# Binding a strand edge and a hydrophobic patch on a DUF3828 protein

The surface covered by the binder combines an exposed β-strand edge with a neighboring hydrophobic patch, flanked by aromatic and acidic side chains. It belongs to a DUF3828 domain-containing protein from Photobacterium, and the binder is an 84-residue miniprotein. All structures and binding effects described here come from computation, not experiment.

Target sequence: MRFFIVLFCVLSPMSLNAKSDIGIYNSYTLFKEAVKMGNYDLLTSYLTAENIKYLNTNGGVNKFNDVFPLLSSFPFIIKNEINNYQLVEGDKGCITVNGLDEFSEPTAINVEYKKESSSWKLDYIHVEYLSSKDEFSKKASCPQRYAP

Starting binder: SIEIEIEPAHGSRRRPRPPRPFPFTFEFTDKRAERVLRFIAEALGLDEAEREALLERVEERAREARREGGDPDPVELIVRIVPR

Predicted complex (target, then binder):
């Protein structure tokens, strides 16, 4: 009598199969979760190399909130996310997150990213307090950085 | 330390900045300034006097923008928070 071994490789159809190639919205969400955890080493890992160097020059991860006080706050400005839009151009990318703040007023968070070592790193944040929901962008707004 | 910069949203007076870490900006109308600045002040740990001084700076910039721009209503402002 022979046993038939079912060698069926169950391929999990996980929506996160692109985790090794994380998109910008997933990078935004992971940062938000790291803030909730209070894990400042992890938060630091989501910053560009230039920002990490600056932090290390100014006291390191123990000074994270002193050096970057708004990074632990900005993801919670929006209380009710409505939608988001992403744009990727090579090693540059951005996301616009449209939603309502704690007063149910329309708000957009625009984040610019730079791809470093195959990961999207936070580079610039621009928050817009809008007059109405009609002002929500239907595409990612990549805010202008400082002029050269 | 933190530098706070305030300008009208359509201002052409922005100057080139040296390379620096992680600028953070807020854009809002002057009608929302007190609420937005309360959030900023709380996040930065500003005391009441510092909060009031920041609000007065914002209101002064709004008055300047009205004089220069034909009295817009509301005035759109940008506040930048820059690590130093």
């Amino acid at each position: 009598m022979r046993f038939f071994i079912v060698l069926f490789c169950v391929l999990s159809p996980m929506s996160l199969n692109a985790k090794s190639d994380i998109g910008i919205y997933n990078s935004y969400t992971l940062f938000k979760e790291a803030v909730k955890m209070g894990n400042y080493d992890l938060l630091t890992s989501y910053l560009t190399a230039e920002n990490i160097k600056y932090l290390n020059t100014n006291g390191g991860v123990n000074k994270f909130n002193d050096v970057f006080p708004l990074l632990s706050s900005f993801p919670f400005i929006i209380k009710n996310e409505i939608n988001n839009y992403q744009l990727v151009e090579g090693d540059k990318g951005c996301i616009t997150v449209n939603g309502l703040d704690e007063f149910s007023e329309p708000t957009a968070i625009n984040v610019e990213y730079k791809k470093e070592s195959s990961s999207w790193k936070l580079d610039y944040i621009h928050v817009e307090y809008l007059s109405s929901k009609d002002e929500f962008s239907k595409k990612a707004s990549c805010p202008q950085r400082y002029a050269p | 330390s933190i530098e706070i910069e305030i300008e009208p949203a359509h201002g052409s007076r922005r100057r080139p900045r040296p390379p620096r870490p992680f600028p953070f900006t807020f854009e809002f109308t002057d009608k929302r300034a007190e609420r937005v600045l309360r959030f900023i002040a709380e996040a930065l740990g500003l005391d009441e006097a510092e909060r009031e001084a920041l609000l007065e700076r914002v209101e002064e910039r709004a008055r300047e923008a009205r004089r220069e721009g034909g009295d817009p209503d509301p005035v759109e402002l940008i506040v930048r928070i820059v690590p130093r």

The binder's second strand and the loop before it pair with the target's strand through backbone hydrogen bonds to Ile125, Val127 and Tyr129. Binder Phe22, Phe24 and Phe26 rest on the hydrophobic patch, which includes target Phe68, Leu70 and Leu71. The binder's first helix reaches target Phe103 and Glu105, while its C-terminal end lies against target Tyr54.

Each variant is made from the working design, the best so far, and compared with it. All mutations are in the binder.

## 1. F26M and E27S

The predicted effect of F26M with E27S is strongly negative, and the variant cannot be placed reliably on the target. Binder Phe26 normally covers target Leu70 and Val127, while binder Glu27 hydrogen-bonds to target His126 and takes part in strand pairing. Serine would remove a like-charge encounter with target Glu128, but has less reach, and methionine is more flexible than a ring. Either change could be responsible.

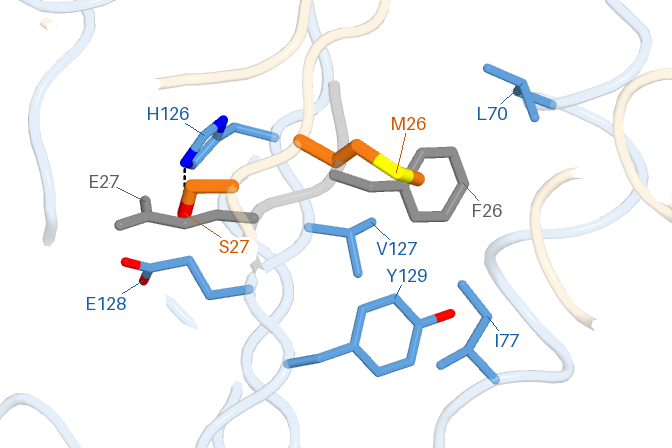
F26M and E27S near target Leu70, His126, Val127 and Glu128, with old side chains in gray, new ones in orange and target residues in blue. Throughout, dashed lines are the polar contacts of just the one model drawn; the text goes by what most predictions agree on, which may be fewer bonds.

## 2. P23K and R80K

With P23K and R80K, the variant scores far below the working design and has no dependable binding geometry. Binder Pro23 lies against target Tyr124 and makes a backbone hydrogen bond with target Ile125; binder Arg80 has no lasting target contact. Losing proline's rigidity may loosen the start of the paired strand, although the two mutations cannot be separated here.

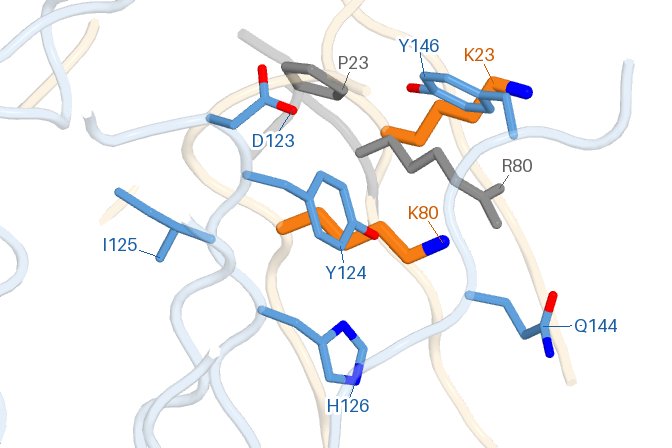
P23K and R80K, with the designs superimposed, near target Asp123, Tyr124 and Ile125.

## 3. V36Y and P83I

Combining V36Y and P83I has a large negative predicted effect, leaving the binder's position uncertain. Binder Val36 ordinarily touches target Tyr129, and binder Pro83 sits against target Tyr54 and Phe68. Both mutations enlarge a compact residue beside aromatic rings, so a poor fit at either site is plausible.

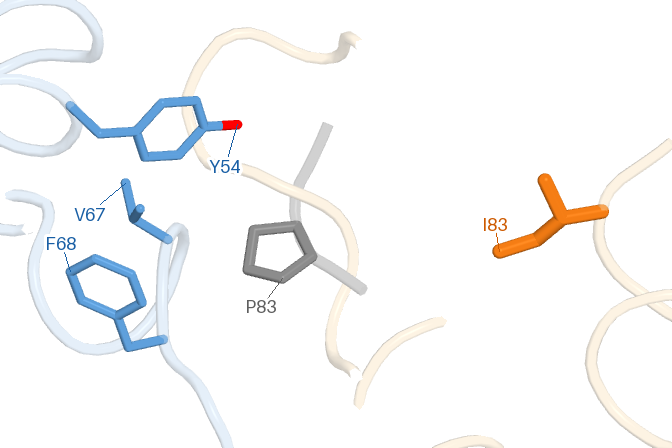
P83I, with the designs superimposed, beside target Tyr54, Val67 and Phe68.

## 4. F22Y and F39N

The variant carrying F22Y and F39N scores below the working design. Binder Phe22 reaches target Leu47, Asn51, Phe68, Leu71, Leu122, Asp123 and Ile125. Of these, tyrosine keeps only Phe68, while adding contact with target Pro69 and a hydrogen bond to its backbone. Its hydroxyl may be unwelcome in the largely nonpolar original site.

Binder Asn39, meanwhile, gives up the phenylalanine's contacts with target Ser73 and Ile77. New salt bridges from binder Arg20 to target Glu50 and Asp123 apparently do not compensate.

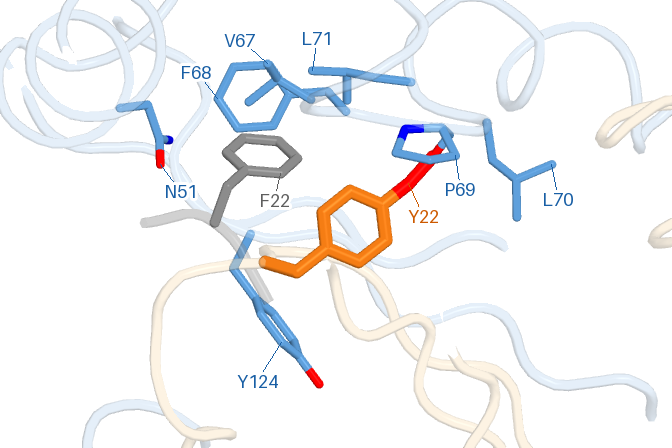
F22Y among target Asn51, Phe68, Pro69 and Leu71.

## 5. P83Y

P83Y alone scores far below the working design, with no trustworthy placement on the target. Proline's small ring fits against target Tyr54 and Phe68 while restraining the binder's backbone. Tyrosine offers more surface, but probably cannot reproduce that close fit.

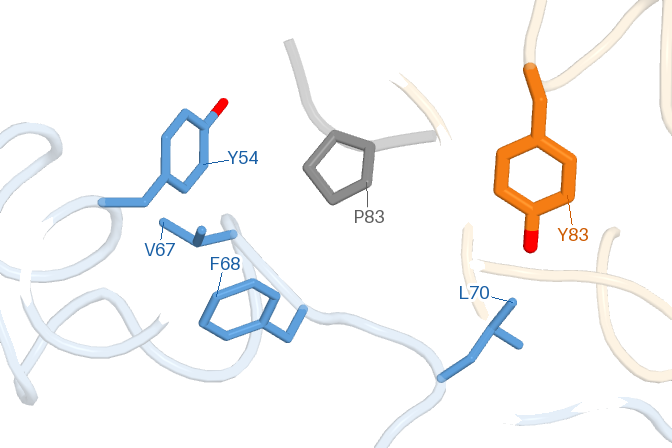
P83Y, with the designs superimposed, near target Tyr54, Val67, Phe68 and Leu70.

## 6. F28Y

For F28Y, the predicted effect is strongly negative. Binder Phe28 touches target Tyr129, whereas the tyrosine holds no consistent target contact. Hydrogen bonds from binder Phe22 to target Asn51 and from binder Thr25 to target Tyr124 also disappear, although binder Arg15 and Arg17 gain contacts. The added hydroxyl may be hard to accommodate, disturbing the interface well beyond its own position.

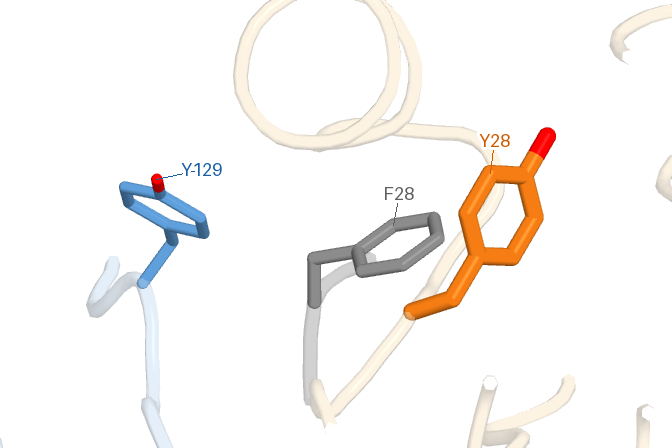
F28Y beside target Tyr129.

## 7. L44F

L44F puts the variant below the working design. The larger ring keeps leucine's contact with target Pro69 and adds target Leu70, and binder Arg20 gains salt bridges. However, binder Pro83 leaves target Phe68, and the backbone of binder Arg84 loses its hydrogen bond to target Tyr54. Extra bulk in one place seems to cost the fit in another.

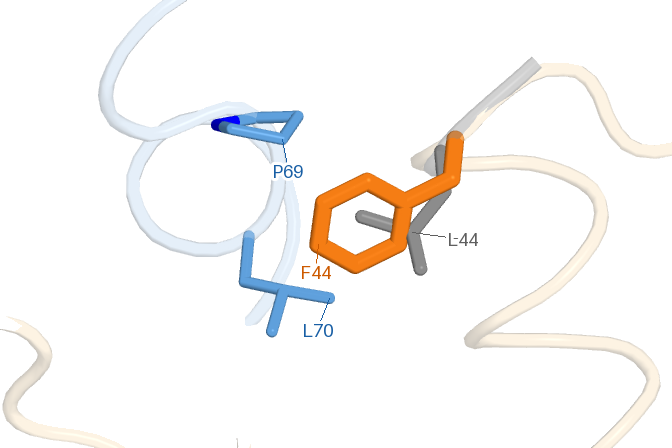
L44F next to target Pro69 and Leu70.

## 8. R17L and F22L

R17L together with F22L has a positive predicted effect. Binder Arg17 only grazes target Ala147, while leucine there settles against target Tyr124 and Gln144. Binder Leu22 retains the backbone hydrogen bond to target Asn51 and contacts with target Phe68, Leu71 and Leu122, but no longer reaches Leu47, Asp123 or Ile125.

An aromatic ring is therefore not required at binder position 22. The gain could come from either leucine or both, and this variant becomes the working design.

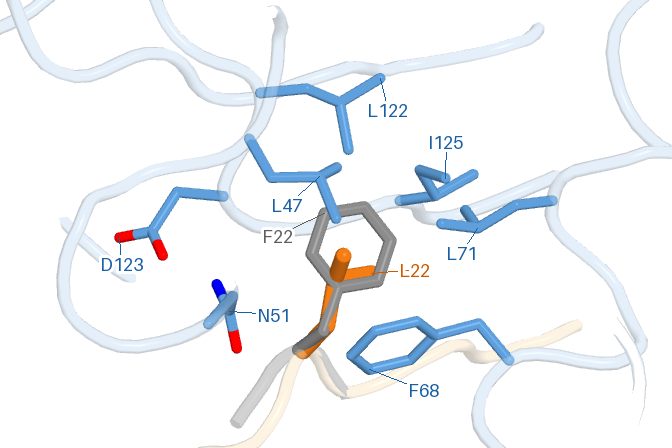
F22L among target Leu47, Asn51, Phe68, Leu71, Leu122 and Ile125.

## 9. R14S

R14S scores about level with the working design. Serine drops the arginine's contact with target Ala147. Elsewhere, binder Phe24 regains a contact with target Leu71 that was lost in the preceding variant, and binder Leu17 leaves target Tyr124. The arginine appears to contribute little, but without an improvement the mutation is not kept.

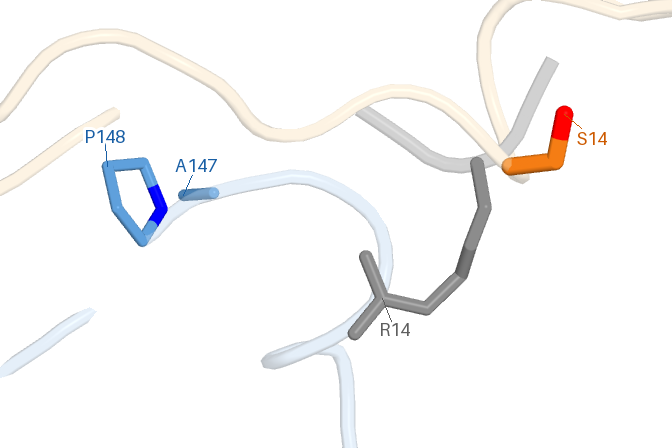
R14S near target Ala147 and Pro148.

## 10. A43R and R84Q

Introducing A43R and R84Q sends the variant far below the working design, and no reliable complex emerges. Binder Ala43 touches target Leu70, where a long, charged arginine would probably fit poorly. Binder Arg84 hydrogen-bonds to target Tyr54 through its backbone, which glutamine could also do. That makes A43R the likelier cause, though it is not tested alone.

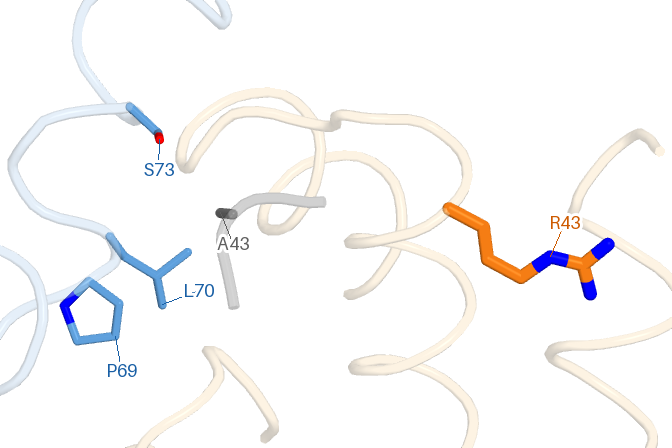
A43R, with the designs superimposed, near target Pro69, Leu70 and Ser73.

## 11. R35I and F39L

The predicted effect of R35I with F39L is roughly neutral. Binder Ile35 keeps contact with target Phe103 and trades a salt bridge to target Glu105 for contact with target Tyr129. Binder Leu39 holds target Ile77 but loses Ser73, and binder Ile81 slips off target Leu70. Nonpolar gains may offset the losses, suggesting some freedom on this face of the helix. The working design is unchanged.

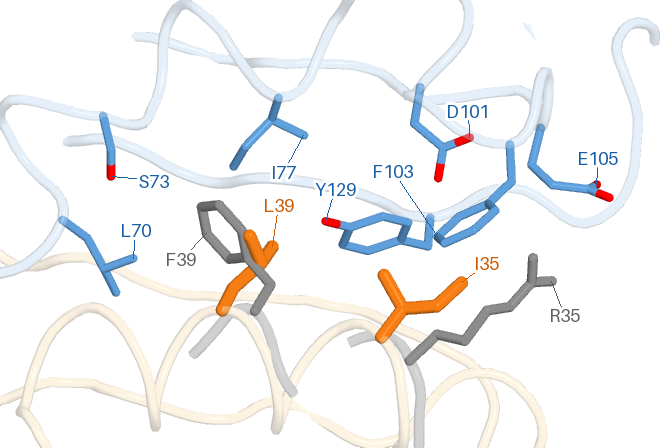
R35I and F39L near target Ser73, Ile77, Phe103, Glu105 and Tyr129.

## 12. F24I

With F24I, the variant scores above the working design. Isoleucine keeps the contacts with target Leu70 and Ile125, gives up Phe74 and Val127, and picks up Leu71. Its β-branched side chain favors strand geometry and may nest better among these aliphatic residues, so fit seems to matter more than reach. F24I joins R17L and F22L in the working design.

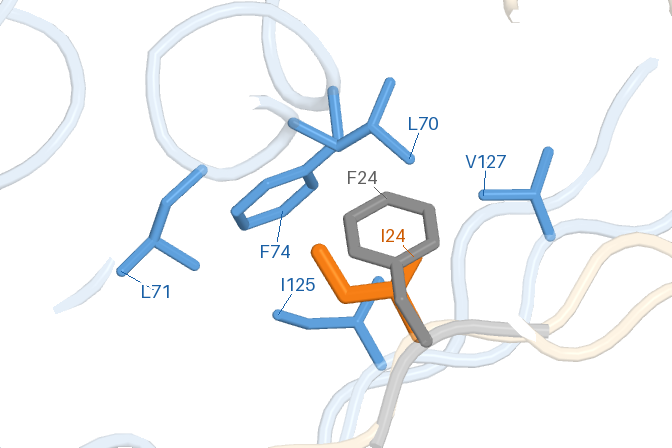
F24I among target Leu70, Leu71, Phe74, Ile125 and Val127.

## 13. I81R

I81R has a large negative predicted effect. Binder Ile81 touches target Leu70, but arginine lies against target Val67 instead. Binder Ala43 and Leu44 lose their contacts with target Leu70 and Pro69, and the backbone hydrogen bond between binder Pro23 and target Ile125 breaks. A charge beside the hydrophobic patch appears to unsettle the surrounding interface, despite new contacts from the binder's loop.

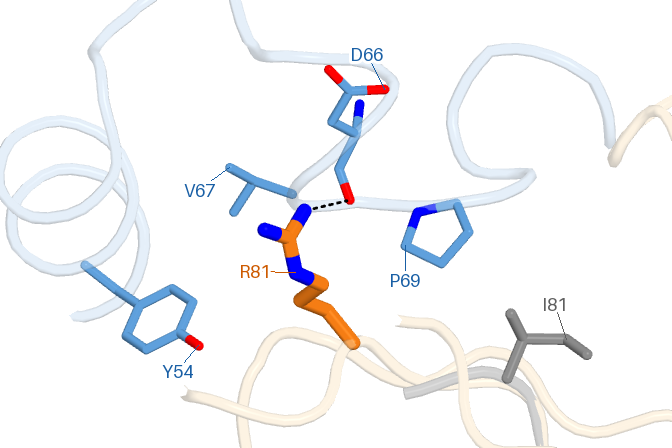
I81R, with the designs superimposed, near target Tyr54, Asp66, Val67 and Pro69.

## 14. P74L and I81R

Pairing P74L with I81R also scores far below the working design. Binder position 74 makes no persistent target contact as either proline or leucine. Binder Arg81 again leaves target Leu70, now touching Asn58 and Val67, and the backbone bond to target Ile125 is again lost. Since I81R is strongly unfavorable alone, it is enough to account for this result; P74L does not rescue it.

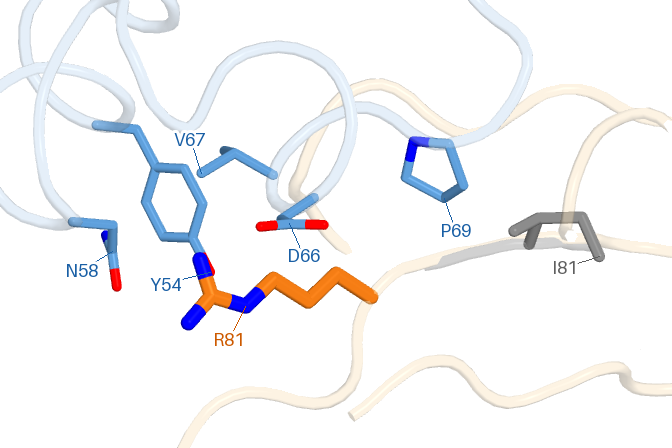
I81R, with the designs superimposed, near target Tyr54, Asn58, Asp66 and Val67.

## 15. P23M

For P23M, the predicted effect is negative. Methionine preserves both the contact with target Tyr124 and the backbone hydrogen bond with target Ile125, while the distant binder Arg32 loses its close fit against target Glu105 and Tyr129. The local contacts do not explain the decline. Proline may help by shaping the backbone, which would also fit the earlier result with lysine.

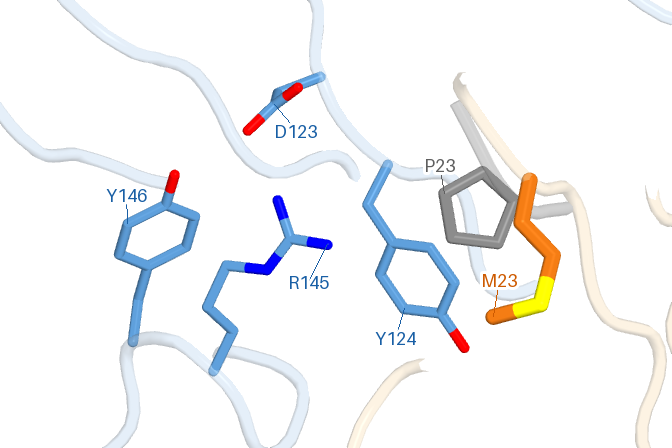
P23M near target Asp123, Tyr124, Arg145 and Tyr146.

## 16. P83Q

The P83Q variant lands far below the working design. Glutamine leaves target Tyr54 and Phe68 and only brushes Pro69 and Leu70. The binder shifts: its Arg35 gains a salt bridge to target Asp101, but its Pro21 leaves target Tyr54 and its Leu22 loses the hydrogen bond to target Asn51. Together with the isoleucine and tyrosine variants, this suggests that proline's particular shape anchors this end.

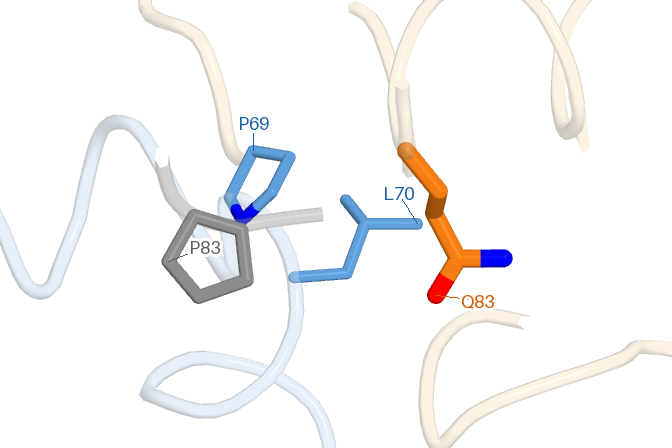
P83Q, with the designs superimposed, near target Pro69 and Leu70.

## 17. R80E

The predicted effect of R80E is strongly negative, and the binder sits differently on the target. Neither arginine nor glutamate has a lasting target contact, so direct contacts offer no explanation. An indirect effect on the binder's structure is possible. Charge reversal may not be the whole story, since the variant with lysine here also fares badly, albeit alongside P23K.

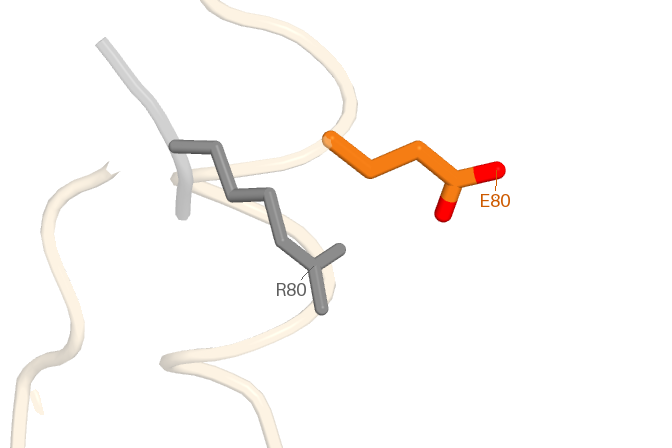
R80E, with the designs superimposed and no target residue near enough to draw.

## What this target wants from a binder

The best design overall carries R17L, F22L and F24I. It scores above the starting binder, and its interface is predicted with confidence.

Final binder: SIEIEIEPAHGSRRRPLPPRPLPITFEFTDKRAERVLRFIAEALGLDEAEREALLERVEERAREARREGGDPDPVELIVRIVPR

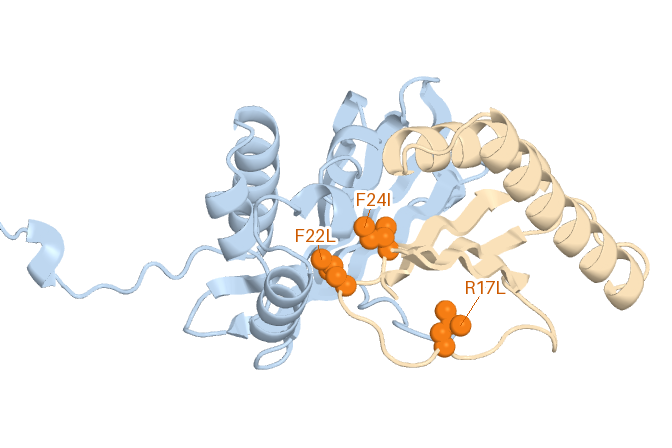
The final complex, with the target in pale blue, the binder in pale orange and the side chains changed from the start as orange spheres.

The predictions favor a binder that pairs with the target's strand at Ile125, Val127 and Tyr129. Binder Pro23 leads into that pairing, and the polar Thr25 and Glu27 hydrogen-bond to target His126, with Thr25 also bonding to target Tyr124.

Over target Phe68, Leu70 and Leu71, the favored side chains are nonpolar and well fitted: binder Leu22, Ile24 and Phe26, supported by Ala43, Leu44 and Ile81. Only Ile24 has an individually isolated predicted benefit. Leu17 arrives with Leu22 and holds no steady target contact in the final model.

At the edges, the predictions favor phenylalanine at binder position 28 against target Tyr129 and proline at binder position 83 against target Tyr54 and Phe68. Binder Arg32 supplies salt bridges to target Asp101 and Glu105. Binder position 14 tolerates serine, and positions 35 and 39 accept isoleucine and leucine together.

The predictions argue against replacing Pro23 or Pro83, adding a hydroxyl at binder position 28, enlarging Leu44, or placing charge beside target Leu70. They also favor keeping binder Arg80, although it makes no steady contact with the target.